A tryptophan in a loop near the end of the chain is the most distinctive residue of this site on the target, a Mop domain-containing protein from Oceanospirillaceae. The site also takes in several strands, and the binder is a nanobody.

Target sequence: MMKAVYPIVAKPRMQKARFKSSARNQYSGQVMFMVTEGELVHTRLQLPSGYVIQALLTRASAEAMALKVGGVVSALFKAASVELLLDPHLELEISNQWWGEVTHIVEGNVRDEVTLRIAPEVEITALVNADFCRQQHLYKGDAACAVFSASSVILLTLAWED

Starting nanobody: QVQLVESGGGLVQAGGSLRLSCAASGRTDNIFAMGWFRQAPGKEREFVAAIYWVTGFTYYADSVKGRFTISRDNAKNTVYLQMNSLKPEDTAVYYCAAILISDVGGGIKQRTYWGQGTQVTVSS

Backbone model:
């Protein structure tokens, strides 16, 4: 198990935030909040930008990684687990809702890959059905909300093994 | 599988500086983090510094904070350790390590790979 880590010196990173067909969003930050309710642990991870990711994991998983407030963790979730909401008046009961601007769209046969800029140093990628952007008239520069559930987020800590 | 090759070790006087490099080759597209450990004679290997590969988050052991800086060049698959204000107690074999992740059996698995080490000797 890796020793405790002091304050994070985070550098802006946009280059490899996604993988090709199984693209994933990946972020690092510190656990700012944890509440255990039965077999579930509700966690909030704060990024250097100040943005928060909510994650829901089992008590067993949290214990196995020795998850603690102040601990540094990575959050990973698939681009396919991110949905796009275009209507700002629609209220959803989903843990993570990040409004941003479309910066890139890669059209595919089955899926389109949409990248949003949430903040200067925060991007998120969603995989949507191929006709979504055309049908919704979604173009580069348009506003959209990335929506993803806390249960879609995987938390990892560094596990250095001999 | 990945191979790690360290370089830049050597003999230096107290107060001096050295820069270590570690180049990764092989399946480098799955690198999750890279870091440095060290082992002095008769002691257990201890953590020095680490960097998350994609995000650039860094960590340091208390004993090196403010003196050592870890950095990376993703294009060259290389991690660096800039060691300043070196002390005799920094004398050790320094090992590069990498954690790779993979999707196996419906979960994410971590595997650690180690370099062969490079000697750093700090004379008083």
């Amino acid at each position: 198990m890796m020793k405790a880590v002091y304050p994070i010196v985070a550098k802006p990173r946009m280059q490899k935030a996604r993988f090709k067909s199984s693209a994933r969003n990946q972020y690092s930050g510190q656990v700012m909040f944890m509440v255990t309710e039965g077999e579930l642990v509700h966690t909030r991870l704060q990024l250097p930008s100040g943005y928060v990711i909510q994650a829901l994991l089992t008590r067993a998983s949290a214990e196995a990684m020795a998850l603690k407030v102040g601990g540094v963790v990575s959050a990973l979730f698939k681009a396919a687990s991110v949905e796009l909401l275009l209507d700002p008046h629609l209220e959803l009961e989903i843990s993570n809702q990040w409004w941003g601007e479309v910066t890139h769209i890669v059209e595919g046969n089955v899926r389109d890959e949409v990248t949003l800029r949430i903040a200067p140093e925060v991007e998120i990628t969603a995989l949507v059905n191929a006709d979504f952007c055309r049908q919704q008239h979604l173009y580069k520069g348009d506003a959209a909300c990335a929506v993803f559930s806390a249960s879609s987020v995987i938390l990892l800590t560094l596990a250095w093994e001999d | 599988q990945v191979q790690l090759v360290e370089s830049g070790g050597g003999l230096v006087q107290a107060g001096g500086s050295l820069r270590l490099s570690c180049a990764a080759s092989g399946r480098t597209d799955n690198i999750f983090a890279m870091g440095w450990f060290r082992q002095a004679p008769g002691k257990e290997r201890e953590f020095v510094a680490a960097i998350y590969w994609v995000t650039g988050f860094t960590y340091y052991a208390d004993s090196v904070k403010g003196r050592f800086t870890i950095s990376r060049d993703n294009a060259k698959n290389t991690v660096y350790l800039q060691m300043n204000s070196l002390k005799p107690e920094d004398t050790a074999v320094y090992y590069c390590a990498a954690i790779l992740i993979s999707d196996v059996g419906g979960g994410i698995k971590q595997r650690t790979y180690w370099g062969q080490g490079t000697q750093v000797t700090v004379s008083s």

All structures and binding effects here are computed, not measured, and may be mistaken. Numbering runs sequentially along each chain, without an antibody scheme. Mutations are always in the nanobody, and each round is compared with the parent sequence, the best design so far.

## Round 1: D29N and G35S

In CDR1, D29 has no steady contact with the target, and G35 just grazes target W160. What follows from D29N and G35S together?

Prediction: The modelled interaction gets much weaker, with no reliable binding pose, and both mutations are dropped. Serine might crowd the space beside W160, but the lost charge at position 29 could also matter.

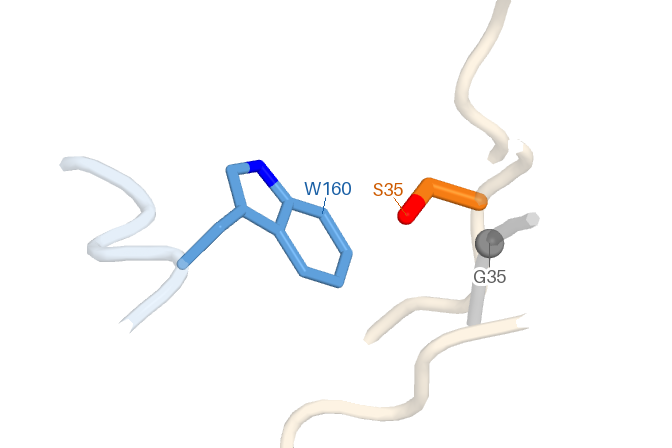
G35S is shown near target W160, with the old residue in gray, the new one in orange and the target in blue. In every panel, a dashed line is a polar contact in that particular model; the description keeps to bonds found in a majority of the models.

## Round 2: F57L and D103L

F57 in CDR2 rests against target S28, P48 and V72, while D103 in CDR3 forms a salt bridge with target R24. How does the design respond to F57L and D103L?

Prediction: Predicted affinity is much lower, so the parent sequence stays. L57 reaches only S28, and L103 lies against target K78 with the salt bridge gone. Binder A33 also loses target L158. Either the missing ring or the missing charge could be responsible.

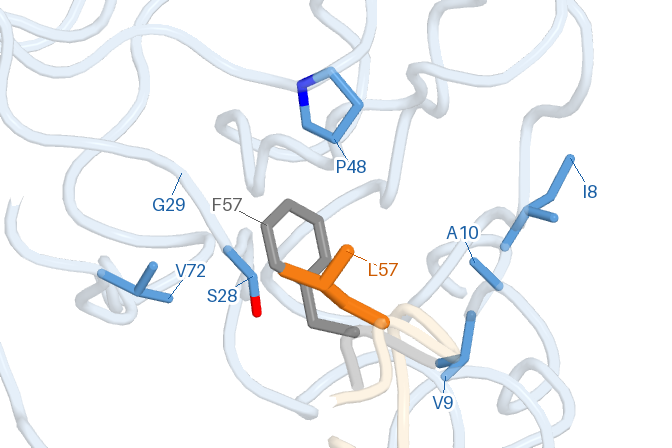
F57L is shown with target S28, G29, P48 and V72.

## Round 3: I108L

I108 in CDR3 sits against target I154 and L156. What does its isomer do in I108L?

Prediction: Predicted affinity is essentially unchanged, and I108 stays. Leucine holds I154 but lets go of L156, while binder T112 picks up target W160. This hydrophobic patch seems to accept either branching pattern.

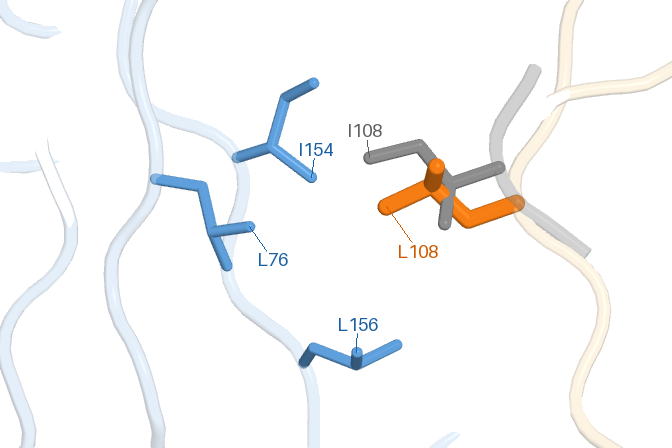
I108L is shown with target L76, I154 and L156.

## Round 4: A33S

The methyl group of A33 in CDR1 touches target L158. What happens when A33S adds a hydroxyl?

Prediction: The modelled interaction gets weaker, and alanine is retained. S33 only brushes target L158 and W160, and binder A50 loses its contact with W160. A polar group probably sits poorly between these hydrophobic side chains.

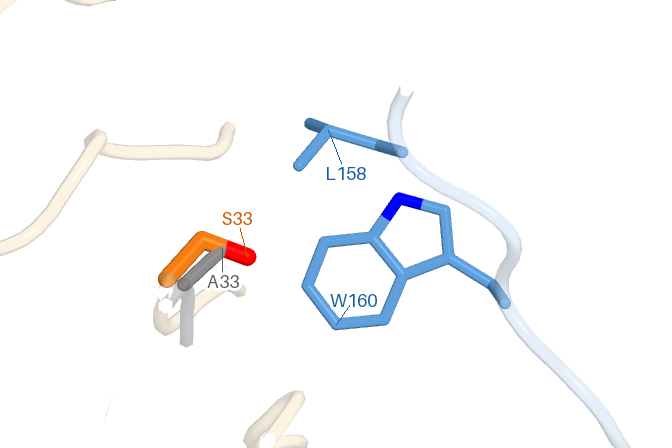
A33S is shown with target L158 and W160.

## Round 5: F57S

The ring of F57 spans target S28, P48 and V72. How does the small, polar replacement F57S compare?

Prediction: Affinity is predicted to be lower, so F57 remains. Serine scarcely reaches S28 and leaves P48 and V72 behind. Binder D103 gains a salt bridge to target K78, while binder A33 loses target L158. The likely cost is the broad nonpolar surface that the ring supplied.

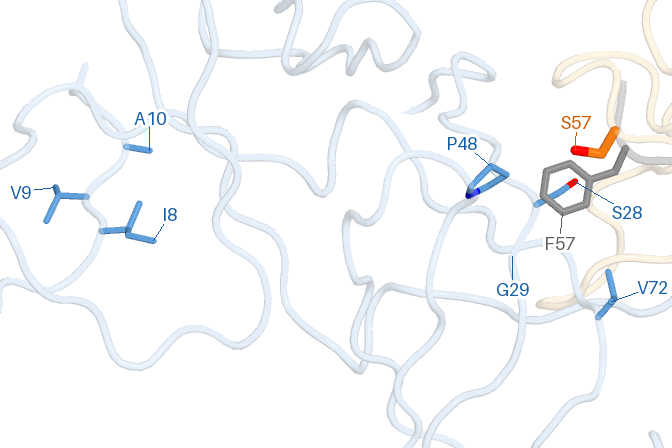
F57S is shown with target S28, G29, P48 and V72.

## Round 6: V54S and T55S

In CDR2, V54 touches target Q26, and T55 lies against target Y27 and S28, hydrogen bonding to the latter. What comes of V54S and T55S?

Prediction: The pair gives a weaker modelled interaction and is set aside. S54 keeps Q26 and adds a hydrogen bond to its backbone; S55 keeps the S28 bond but loses Y27. The shifts at binder D103 and A33 from round 5 recur. Lost nonpolar packing may outweigh the new bond, though neither mutation is tested alone.

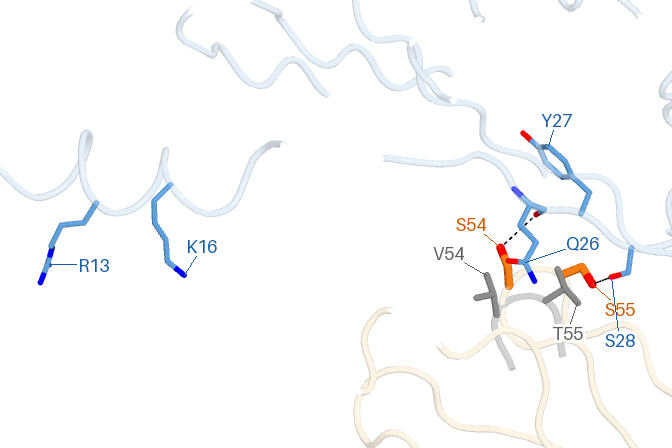
V54S and T55S are shown with target Q26, Y27 and S28.

## Round 7: A33W

A33 meets target L158 with a single methyl group. What is the effect of an indole ring there, in A33W?

Prediction: Predicted affinity is far lower, and no dependable pose emerges, so A33 stays. Tryptophan is probably too large for the space. Together with A33S, this suggests that the position suits something both small and nonpolar.

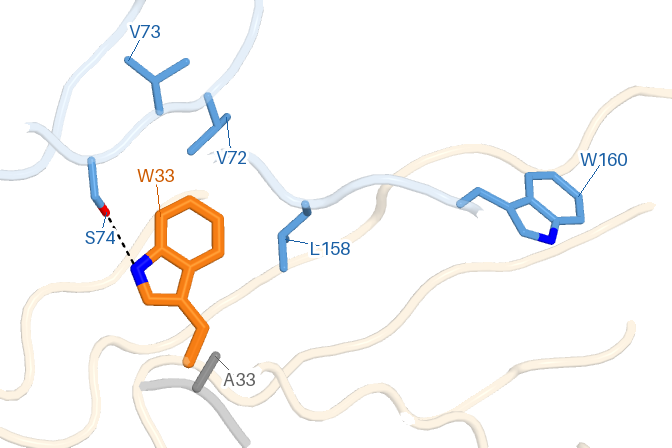
A33W is shown with target V72, S74, L158 and W160.

## Round 8: A98T

A98 in CDR3 makes only glancing contact with target W160. What does A98T do?

Prediction: The modelled interaction is about as strong as before, and the mutation is not adopted. Threonine is just as marginal to W160, although binder A50 loses touch with that ring. The side chain at position 98 probably contributes little directly.

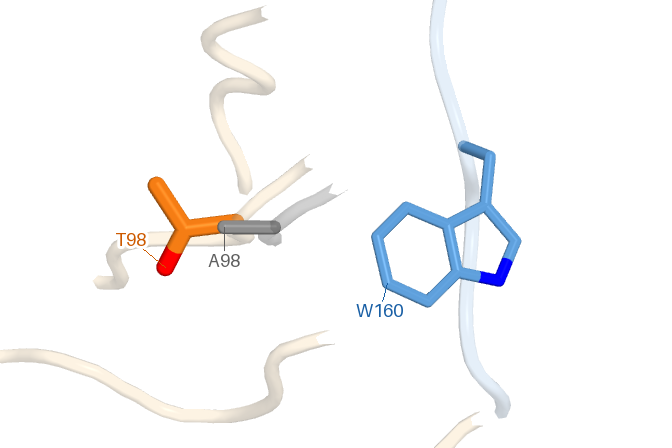
A98T is shown with target W160.

## Round 9: F57Y

F57 covers target S28, P48 and V72. How does the design fare when F57Y puts a hydroxyl on the ring?

Prediction: There is no real change in predicted affinity, and the parent sequence keeps F57. Tyrosine covers the same target residues. Set beside the serine result, this points to the aromatic ring as the useful feature, with the hydroxyl merely tolerated.

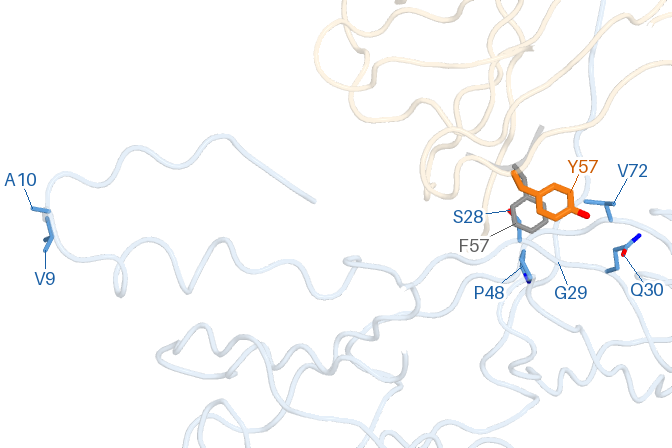
F57Y is shown with target S28, G29, P48 and V72.

## Round 10: G56W and I99F

G56 in CDR2 makes no lasting target contact, whereas I99 in CDR3 lies along target L158, A159 and W160. What happens with G56W and I99F?

Prediction: A much weaker modelled interaction results, without a trustworthy pose, and neither mutation is kept. Phenylalanine may overfill the space along the target loop, or CDR2 may need the flexibility of glycine. This round cannot separate the two.

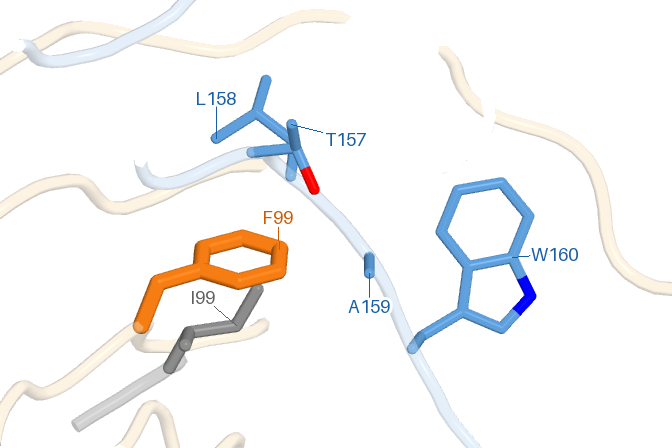
I99F is shown with target T157, L158, A159 and W160.

## Round 11: Y59I

Y59 in CDR2 leans on target L158. What changes when Y59I swaps its ring for a branched aliphatic chain?

Prediction: Predicted affinity is higher, and Y59I enters the parent sequence. Isoleucine contacts target V72 instead of L158. A compact, wholly nonpolar side chain may fit beside that valine better than tyrosine fits against the leucine.

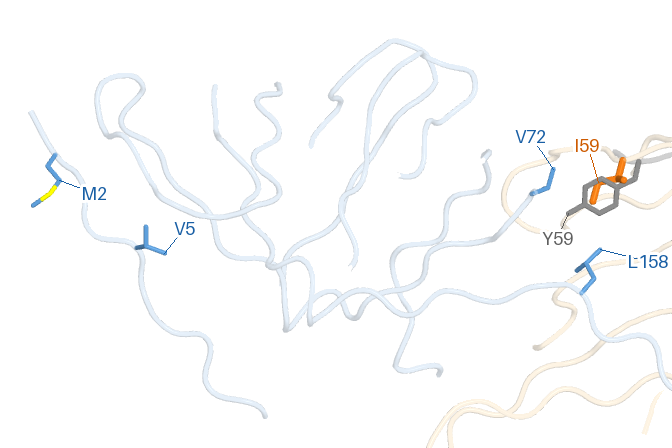
Y59I is shown with target V72 and L158.

## Round 12: Y52F and I101L

In the current parent sequence, Y52 in CDR2 contacts target S28, V72, S74 and L158, and I101 in CDR3 just brushes target L76. What do Y52F and I101L do together?

Prediction: The modelled interaction gets stronger, and both mutations are carried forward. F52 keeps the tyrosine's contacts, and L101 takes over target L156 from binder I108. Binder T55 gains target Q26, while binder T112 trades a hydrogen bond to target A159 for a backbone bond to E161. Removing a hydroxyl from a largely nonpolar patch may help, as may the leucine's reach, but the credit cannot be divided.

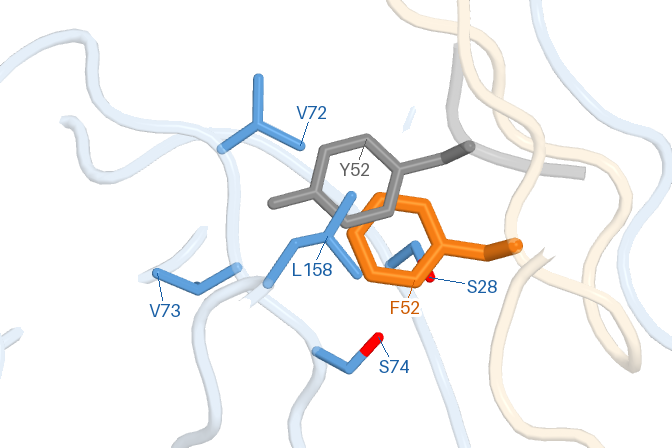
Y52F is shown with target S28, V72, S74 and L158.

## Round 13: T55N

T55 now lies along target Q26, Y27 and S28, with its hydrogen bond to S28. How does an amide side chain compare, in T55N?

Prediction: This time predicted affinity is lower, so threonine stays. Asparagine touches only Y27, and the S28 bond disappears, as does binder T112's new backbone bond to target E161. Threonine's short, branched shape probably positions a hydroxyl and a packing surface together in a way the amide cannot.

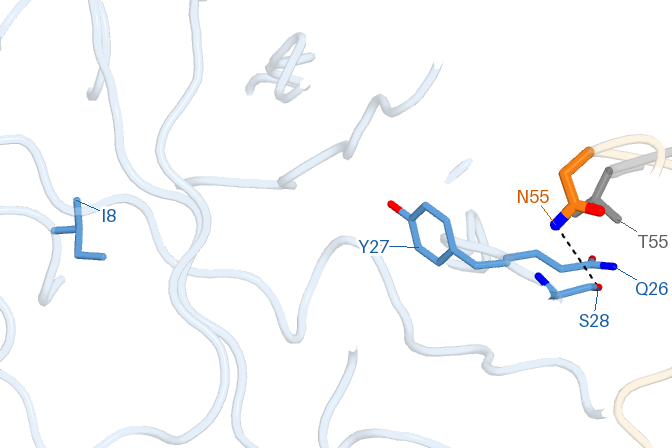
T55N is shown with target Q26, Y27 and S28.

## Round 14: A97V

A97, at the base of CDR3, touches target W160. What follows when A97V enlarges it?

Prediction: The modelled interaction gets weaker, and A97 is retained. Valine still touches W160, but binder T112 gives up its backbone bond to target E161 and regains the bond to A159. The added bulk may nudge the target loop, although the contacts alone do not clearly explain the drop.

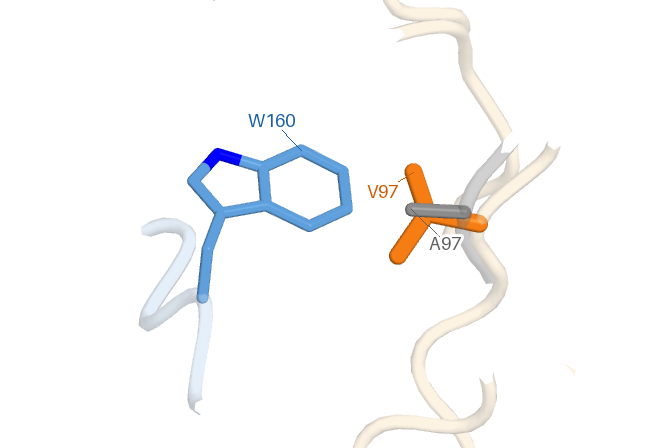
A97V is shown with target W160.

## Round 15: F57D

In this parent sequence, F57 rests on target S28, G29, P48 and V72. What does a negative charge do there, in F57D?

Prediction: Much lower affinity is predicted, and F57 stays. Aspartate hydrogen bonds to S28 but loses the ring's packing, and binder F52 comes away from target S28, V72 and S74. A short, charged side chain probably suits this patch poorly and leaves the neighboring ring unsupported.

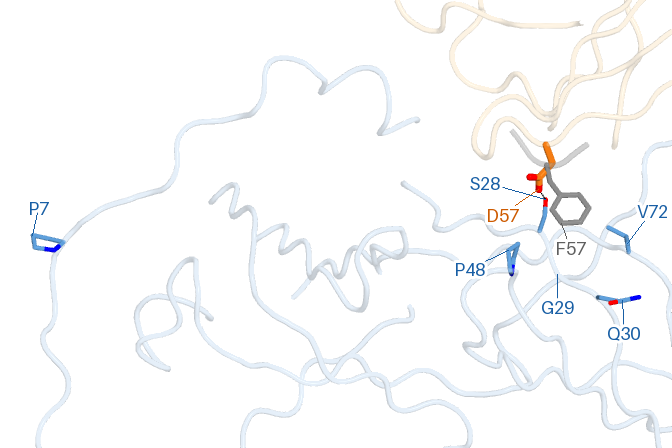
F57D is shown with target S28, G29, P48 and V72.

## Round 16: T55L and I99L

T55 contacts target Q26, Y27 and S28 and hydrogen bonds to S28, while I99 touches target L158 and W160. What is the result of T55L and I99L?

Prediction: The modelled interaction gets far weaker, and both are discarded. L55 keeps Y27 and S28 but loses Q26 and the hydrogen bond; L99 keeps its neighbors and adds target A159. Binder L101 and I108 pick up target F19, while binder A50 loses target W160 and binder F52 loses target S28. The missing hydroxyl is a plausible cause, but altered packing at position 99 may also contribute.

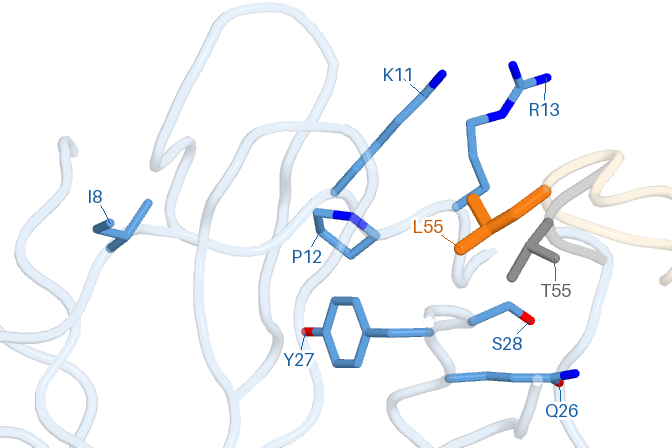
T55L is shown with target Q26, Y27 and S28.

## What this target wants

The best design is the one from round 12, carrying Y52F, Y59I and I101L. Its predicted affinity is much higher than that of the starting nanobody, and its interface is modelled with confidence.

Final nanobody: QVQLVESGGGLVQAGGSLRLSCAASGRTDNIFAMGWFRQAPGKEREFVAAIFWVTGFTIYADSVKGRFTISRDNAKNTVYLQMNSLKPEDTAVYYCAAILLSDVGGGIKQRTYWGQGTQVTVSS

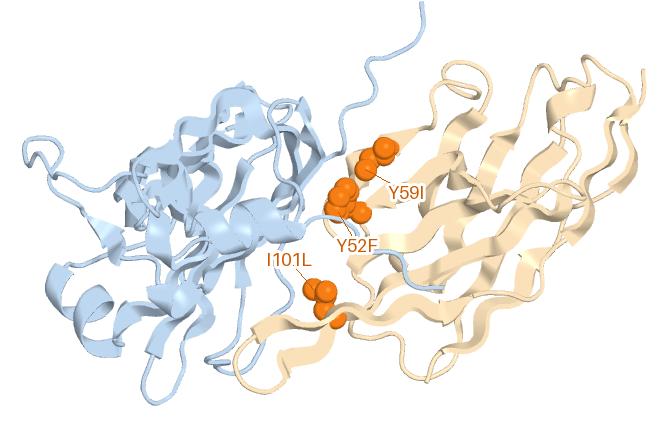
The final complex is shown with the target in pale blue, the binder in pale orange and the side chains that differ from the start as orange spheres.

The predictions favor close nonpolar packing around target L158 and W160. Binder F37, A50, A97 and I99 surround the tryptophan, and F32, F52 and I99 meet the leucine. Alanine is preferred at binder positions 33 and 97. Binder Q110, T112 and W114 hydrogen bond to the target loop's backbone, though none of them is varied here.

On the target strands, the predictions favor an aromatic ring at binder position 57, either phenylalanine or tyrosine, over target S28, P48 and V72. They also favor isoleucine at binder position 59 and threonine at 55, where it bonds to target S28. Binder F52 and L101 are supported as a pair. Position 108 accepts isoleucine or leucine against target I154, and binder D103 keeps its salt bridge to target R24.

The changes to avoid, by these predictions, are serine or tryptophan at binder position 33, valine at 97, asparagine at 55, and small polar or acidic residues at 57. The losses with mutations at 29, 35, 54, 56, 99 and 103 call for caution, but each comes from a paired change and cannot be pinned on one position.